The target is an exonuclease domain-containing protein from Archaea, or possibly one domain of it: MSDNEYTVLDIETTGLSKYTNKITEIAAIKLKGKKVVGEYQTLINPKTPIPSFITKLTGINDEMVKDSPIIQEALPDFLKFLGDSTLVAHNATFDHGFISYNAKKHLKNNMKNNRLCTRKLANRLLPNLPRKRLEDLCKLFNIKNEQAHRAMGDTKATVKIFKKFWTMMRLANIKTHEEILKFEKTPPSKIVLKTK

The starting binder is a nanobody (VHH), numbered sequentially rather than by an antibody convention: QVQLVESGGGLVQVGGSLRLSCVVSGSDFKGSDVGWYRQAPGKRREMVADIKSKGGTIYAGSVKGRFTISRDNAKKTSYLQMNNVKPEDTGVYYCRLEDEKTYWGQGTQVTVSS

Predicted starting complex, target first:
């Protein structure tokens, strides 16, 4: 597979557990190199009431999602958009966990995509930054996120952060897809960044 | 018999806006996916935007942030709002309806002038 396709995504959910909570929004931006080649977005009807504190945080309420697809209807389109590309997210264990659980549960699809976490990259590239939340990285890089806590707003911010990290990794002679995946998995204490 | 009729094309200045419409007849429109494609002179037809029957959207990277696809199921109509148009947006715009079969409109010309 070509190493140059990345799908940056963010989800919104009714809570933190993939086992008991439901996806309410998926947004994704596909990159080939640094070029945006596609964009995907949908609301999802979770078929359960959205807790009020989630609505307060995300702006997504029951009325907004009542006529939206359920996860079984939306996932095939998303997985087609994703293809074989590397899945990129800020805290990728969370997003990948929800998507892959639902893909296996509802479609009997065992996702095999590589994944790359921008929070883990931040831990390795920015060891002196005390917090690596998406908003902290946005402040560091002067990235405005006018739709924070909505999936597309956060996806766009993550794309910009990923591009910054891509440049930093290339300057440190981490250039190939395999090198990036290995770097992201290397414990931060063992990282020795070599400039030119 | 399924028919797709595009309208709203024409001449528009760089940076301007235009709204295309696709009216569908002979179909259950509500259950189908609707898309907009374009073909510039000497180029292949390319996807611009797609809107799923229940509202999810897909956009080509070349129109990100400038074009918005929408649908009105009561009117069996899809719209493509084109903002901040560029010379490379020039071409014939086709509506596509997707269900068990693929249906195409005859196209509407959009020309972006400086």
């Amino acid at each position: 597979m070509s190493d140059n396709e990345y799908t940056v995504l963010d989800i919104e959910t009714t809570g933190l557990s993939k086992y008991t909570n439901k996806i309410t929004e998926i947004a994704a931006i596909k990159l080939k190199g640094k070029k945006v080649v596609g964009e995907y977005q949908t609301l999802i009807n979770p078929k359960t009431p959205i807790p009020s504190f989630i609505t307060k945080l995300t702006g997504i309420n029951d009325e907004m999602v009542k006529d939206s697809p359920i996860i079984q209807e939306a996932l095939p389109d998303f997985l087609k958009f994703l293809g074989d590309s590397t899945l990129v997210a800020h805290n990728a264990t969370f997003d990948h966990g929800f998507i892959s659980y639902n893909a296996k549960k509802h479609l009997k699809n065992n996702m095999k995509n590589n994944r790359l976490c921008t929070r883990k990259l931040a831990n390795r590239l920015l060891p002196n930054l005390p917090r690596k939340r998406l908003e902290d990285l946005c402040k560091l890089f002067n990235i405005k996120n006018e739709q924070a806590h909505r999936a597309m707003g956060d996806t766009k911010a993550t794309v910009k952060i990923f591009k910054k990290f891509w440049t930093m990794m290339r300057l440190a002679n981490i250039k190939t897809h395999e090198e990036i995946l290995k770097f992201e998995k290397t414990p931060p204490s063992k990282i020795v960044l070599k400039t030119k | 018999q399924v028919q797709l009729v595009e309208s709203g094309g024409g001449l528009v200045q760089v940076g301007g806006s235009l709204r295309l419409s696709c009216v569908v007849s002979g179909s259950d429109f509500k259950g189908s996916d609707v898309g907009w494609y374009r073909q510039a002179p000497g180029k292949r037809r390319e996807m611009v935007a797609d809107i799923k029957s229940k509202g999810g959207t897909i956009y080509a990277g070349s129109v990100k942030g400038r074009f918005t696809i929408s649908r009105d199921n009561a009117k069996k109509t899809s719209y493509l709002q084109m903002n901040n148009v560029k010379p490379e947006d020039t071409g014939v715009y086709y509506c596509r309806l997707e269900d068990e079969k693929t249906y195409w409109g005859q196209g509407t010309q959009v020309t972006v002038s400086s």

The site on the target comprises strand residues V36 to T42, loop residues D67 to P69, and helix residues E73, D77 and F81. The binder meets it mainly through CDR2. Binder K52 forms a salt bridge with target D77, and K54 forms one with target E73 while resting against S68 and P69. Binder T57 and Y59 make backbone hydrogen bonds with target Q41 and E39, respectively, and I58 lies against target Y40 and F81. From the framework, binder K64 touches target V36 and E39.

All structures and binding effects here are computed estimates that experiments would have to confirm. Each candidate carries replacements in the binder and is compared with the template, the best design up to that point.

What happens when CDR2 takes K54A and I58H?

The pair is predicted to destabilize the complex greatly, and the candidate has no reliable placement on the target. Alanine cannot reproduce the salt bridge to target E73, and histidine puts a polar ring where isoleucine meets target Y40 and F81. Either could be costly, and the starting design remains the template.

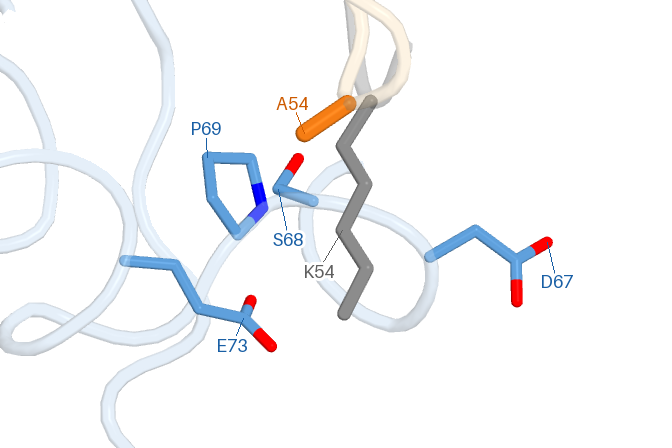
K54A is overlaid on the template's pose near target D67, S68, P69 and E73, with the old side chain gray, the new one orange and the target blue. Each close-up shows one of several predicted models, with close polar atoms joined by dashes; only those that persist from model to model count as bonds in the text.

How does the binder fare with K54P and Y59V, both in CDR2?

This candidate is predicted to destabilize the complex and is set aside. Its position is uncertain, so any explanation is an inference. Proline removes the charge facing target E73 and restricts the loop, while the branched valine may disturb the backbone that bonds to target E39.

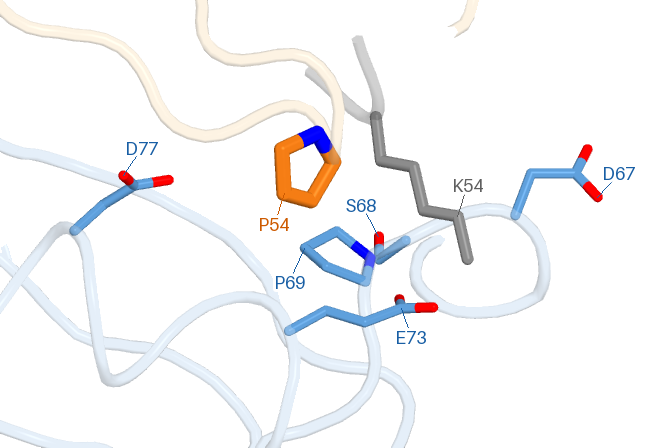
K54P is shown with target D67, S68, P69, E73 and D77.

What is the effect of G31K in CDR1 together with I58F in CDR2?

These replacements are predicted to stabilize the complex, and both enter the template. F58 keeps isoleucine's contacts with target Y40 and F81 and also reaches D77, suggesting that a broad aromatic ring fills this spot better. Binder position 31 makes no lasting contact as either residue, though its contribution cannot be separated out. The gain comes even though binder K64 now sits near the like charge of target K163.

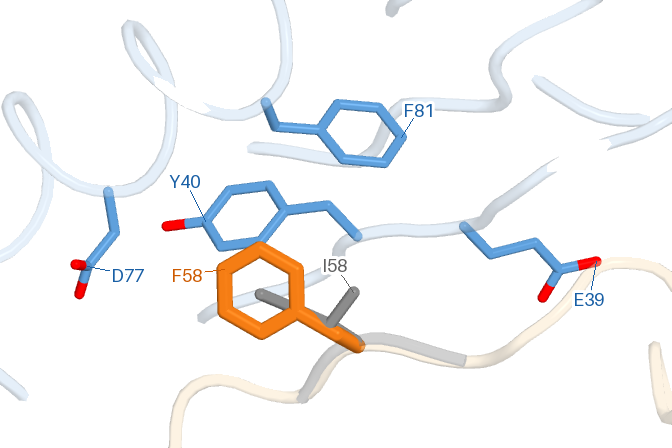
I58F is shown with target E39, Y40, D77 and F81.

What follows from Y59G in CDR2 and E100G in CDR3?

Together they are predicted to stabilize the complex, so both are carried forward. G59 retains the backbone hydrogen bond to target E39, which evidently needs no tyrosine ring, and binder position 100 stays clear of the target. Binder K64 loses its contact with target V36 but also leaves K163. Less repulsion or a freer backbone could help, but neither replacement can be credited individually.

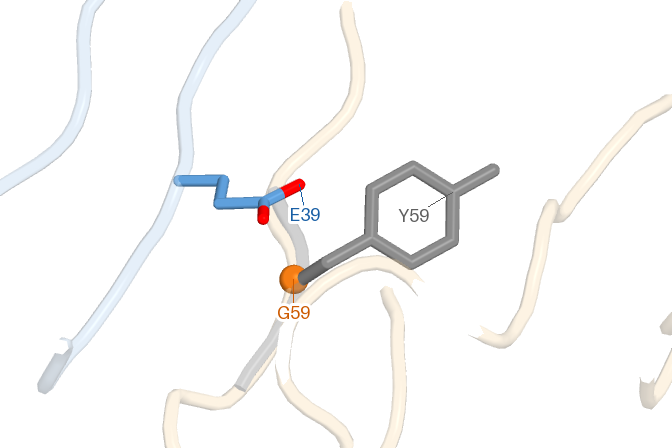
Y59G is shown beside target E39.

Does T57S, alone in CDR2, make a difference?

It is predicted to destabilize the complex, and the template keeps threonine. The backbone hydrogen bond to target Q41 survives, so the contacts do not explain the loss. Threonine's branched side chain may favor the extended shape that pairs with a target strand.

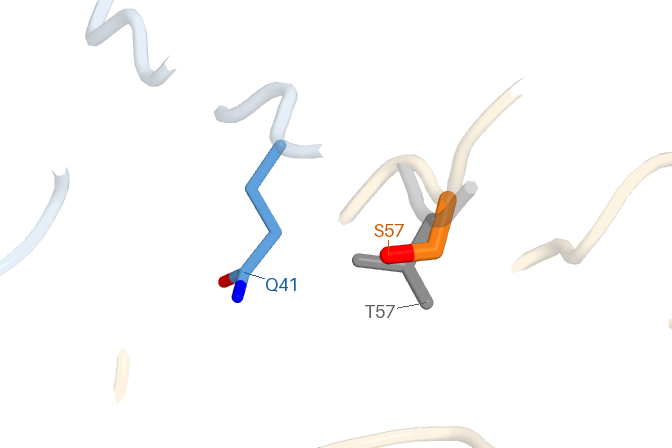
T57S is shown beside target Q41.

How do K54Y and T57I affect CDR2?

The combination is predicted to destabilize the complex and is not kept. Y54 hydrogen-bonds to target Y40 and D77 and lies against P69, A74 and D77, but gives up the S68 contact and the E73 salt bridge. I57 preserves the backbone bond to target Q41. The new contacts may be a poor trade for the charge pair, although losing threonine's hydroxyl could also matter.

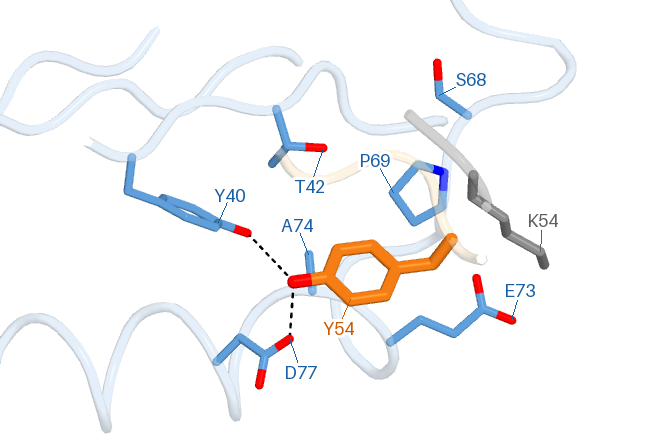
K54Y is shown with target Y40, T42, S68, P69, E73, A74 and D77.

What does the single CDR2 replacement F58S do?

It is predicted to destabilize the complex severely, leaving no dependable binding arrangement, so F58 stays. Small, polar serine cannot cover the surface that phenylalanine occupies against target Y40, D77 and F81. Because nothing else changes, this is direct support for the importance of the side chain at binder position 58.

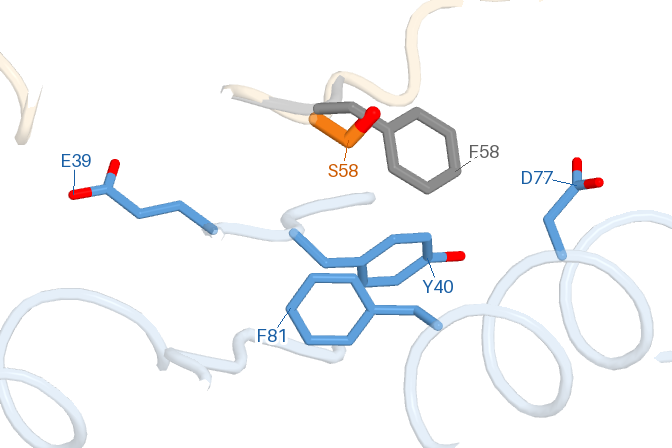
F58S is shown with target E39, Y40, D77 and F81.

What if K54P is combined with G59D in CDR2?

This candidate is predicted to destabilize the complex greatly and is dropped. It cannot be placed with confidence. Proline again removes the partner of target E73, and aspartate brings a negative charge to the position that bonds with the acidic target E39. Both changes plausibly work against binding to an acidic surface.

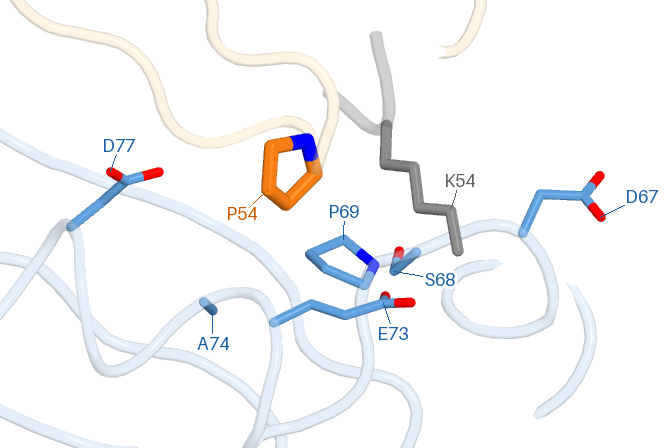
K54P is shown with target D67, S68, P69, E73, A74 and D77.

How does CDR2 respond to T57S with G59E?

The pair is predicted to destabilize the complex strongly, and the template stands. T57S alone costs less and preserves the backbone bond to target Q41, whereas this candidate has no well-defined position. The extra damage therefore points to G59E, perhaps through repulsion from target E39 or the loss of glycine's flexibility.

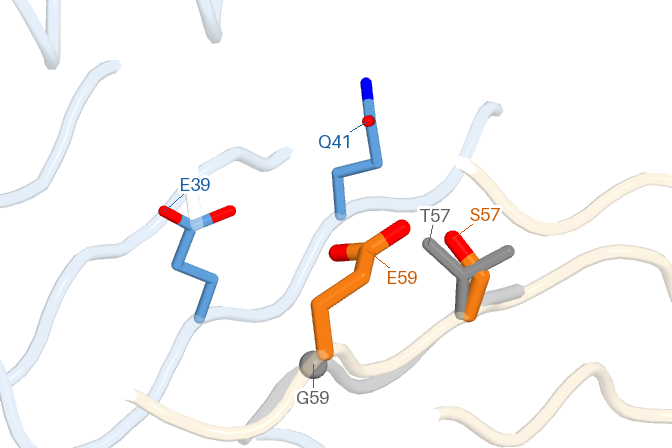
T57S and G59E are overlaid on the template's pose beside target E39 and Q41.

What comes of T57E in CDR2 and T102V in CDR3?

They are predicted to destabilize the complex, and neither is adopted. E57 keeps the backbone bond to target Q41 and adds contact with that residue, while binder position 102 is away from the interface before and after. The contacts offer no clear cause. Glutamate's charge may be unwelcome near this acidic site, or valine may act indirectly.

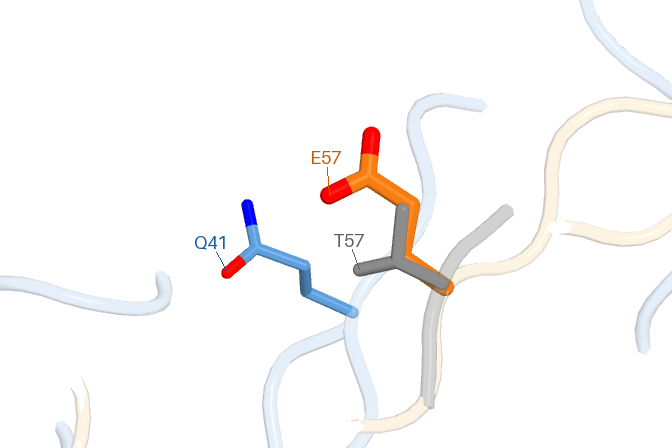
T57E is shown beside target Q41.

What about the neighboring CDR2 replacements F58Y and G59E?

This pairing is predicted to destabilize the complex sharply and is discarded. The modelled placement is unreliable. Tyrosine keeps the ring that meets target Y40, D77 and F81 but adds a hydroxyl that needs room and a polar partner. Since G59E is already suspect beside target E39, the result says little about tyrosine itself.

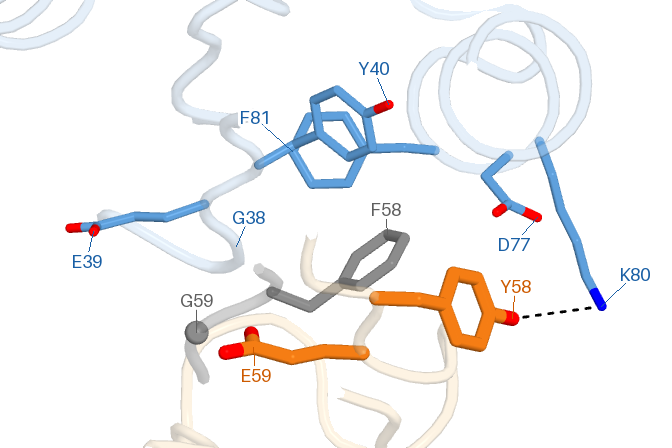
F58Y and G59E are shown with target G38, E39, Y40, D77, K80 and F81.

Where do K54N and G59T, both in CDR2, leave the binder?

They are predicted to destabilize the complex greatly, with no trustworthy fit to the target, and the template is unchanged. Asparagine is polar but neutral and shorter than lysine, so it cannot form the salt bridge with target E73. Threonine may also constrain the backbone beside target E39.

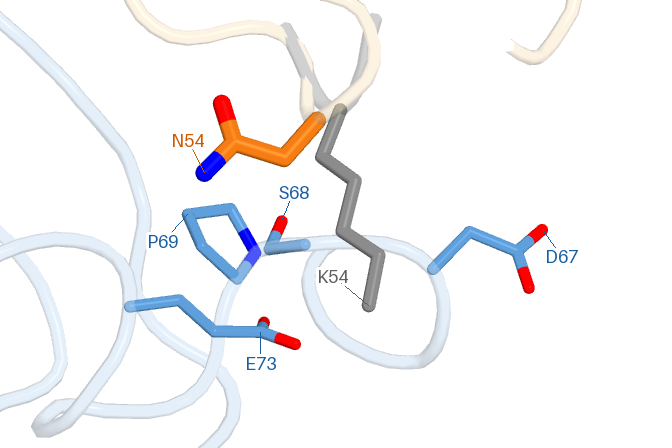
K54N is overlaid on the template's pose near target D67, S68, P69 and E73.

What results from K52V with F58Y in CDR2?

The candidate is predicted to destabilize the complex heavily and is passed over. Its position is again unresolved. Binder K52 only grazes target D77 in this template, but valine removes a positive charge near that acid. The hydroxyl of Y58 may also fit poorly by target Y40 and F81, and the two effects cannot be separated.

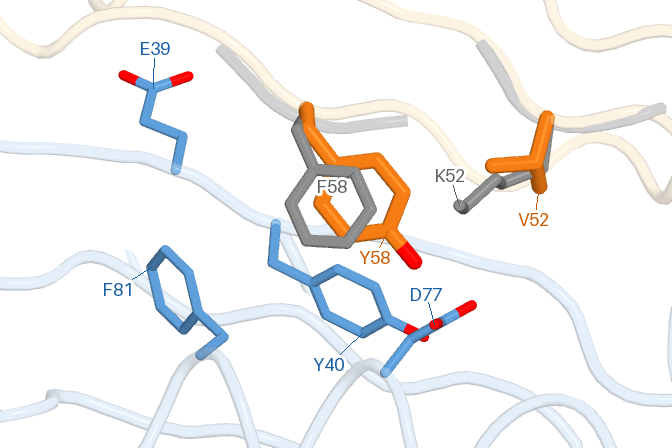
F58Y and K52V are overlaid on the template's pose with target E39, Y40, D77 and F81.

And what if CDR2 carries K54G with F58Y?

These replacements are predicted to destabilize the complex greatly, and no convincing arrangement emerges, so the template holds. Glycine leaves no side chain to meet target S68, P69 or E73. Every candidate with F58Y fares badly, which casts doubt on the hydroxyl, but each also has another potentially harmful change.

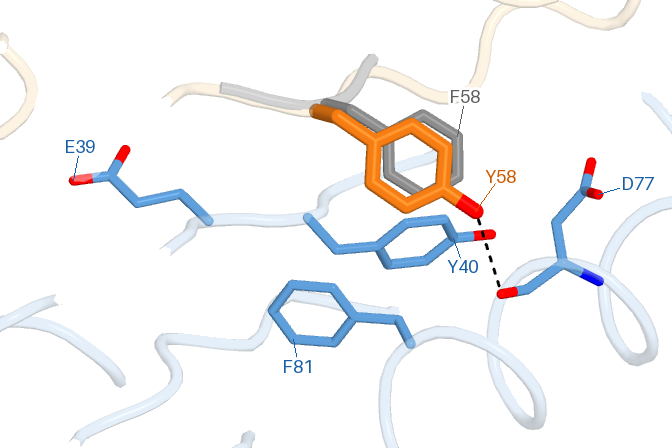
F58Y is shown with target E39, Y40, D77 and F81.

What does G56T do on its own in CDR2?

It is predicted to stabilize the complex and joins the template. Glycine only brushes target Q41 and T42, whereas threonine sits against Y40 and T42 and hydrogen-bonds to T42. A small side chain offering both a methyl and a hydroxyl appears to suit this partly polar spot. The gain comes despite binder F58 losing contact with target F81 and binder K54 fitting less closely against E73, though that salt bridge remains.

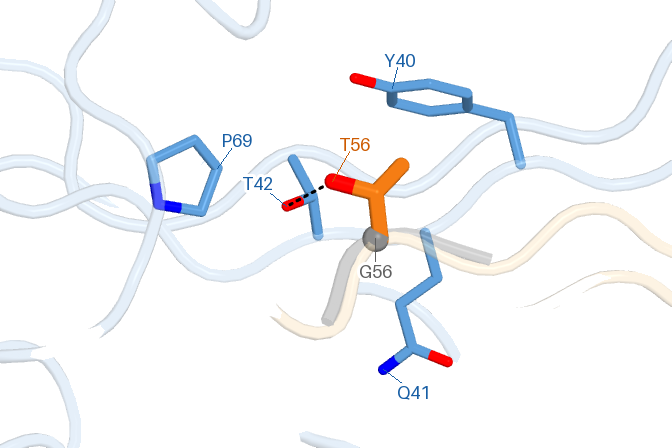
G56T is shown with target Y40, Q41, T42 and P69.

How does the binder fare with F58V and G59H in CDR2?

The pair is predicted to destabilize the complex greatly, and neither replacement is kept. Where phenylalanine lies against target Y40 and D77, valine only skims E39 and Y40. H59 maintains the backbone bond to target E39, but binder framework residue G65 loses its own hydrogen bond to that residue. Poorer filling at position 58 is a likely cause, and histidine may add to it.

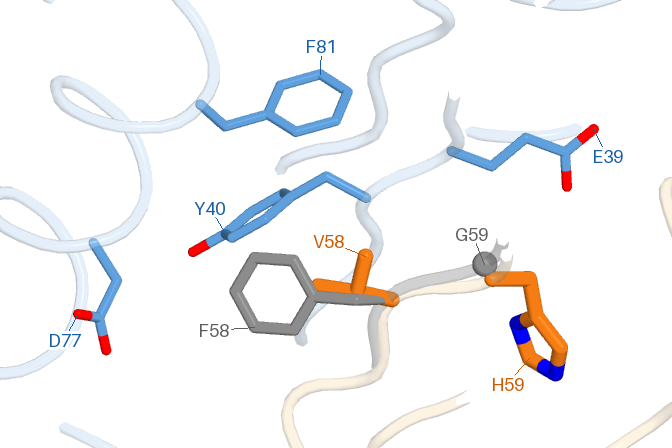
F58V and G59H are shown with target E39, Y40, D77 and F81.

The best design overall carries G31K, G56T, I58F, Y59G and E100G. It has a confidently modelled interface and is predicted to form a far more stable complex than the starting binder.

Its sequence is: QVQLVESGGGLVQVGGSLRLSCVVSGSDFKKSDVGWYRQAPGKRREMVADIKSKGTTFGAGSVKGRFTISRDNAKKTSYLQMNNVKPEDTGVYYCRLEDGKTYWGQGTQVTVSS

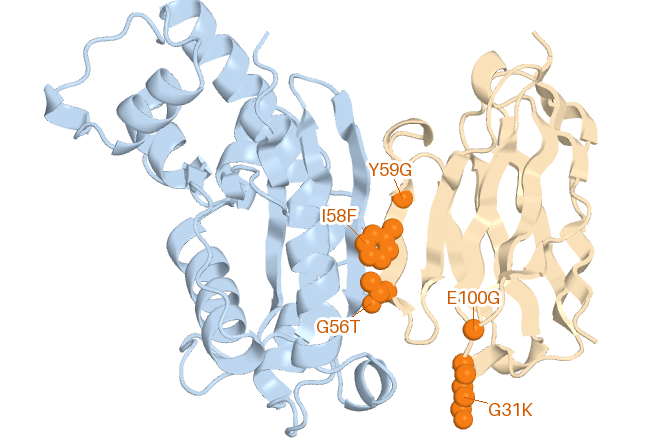
The whole final complex is shown with the target pale blue, the binder pale orange and side chains that differ from the start as orange spheres.

For this target, the predictions favor a CDR2 that runs alongside the strand from E39 to T42. Binder T57 and G59 bond through their backbones to target Q41 and E39, with framework G65 also bonding to E39. Threonine is preferred at binder position 57, and at 56, where it adds a hydrogen bond to target T42. Position 58 favors a large, nonpolar aromatic side chain, phenylalanine, against target Y40 and D77. Lysines at binder positions 52 and 54 supply positive partners for target D77 and E73.

The predictions argue against shrinking F58 and against adding acidic side chains near target E39. They also discourage removing either lysine, making the ring at 58 more polar, or replacing G59, although that evidence comes from paired replacements.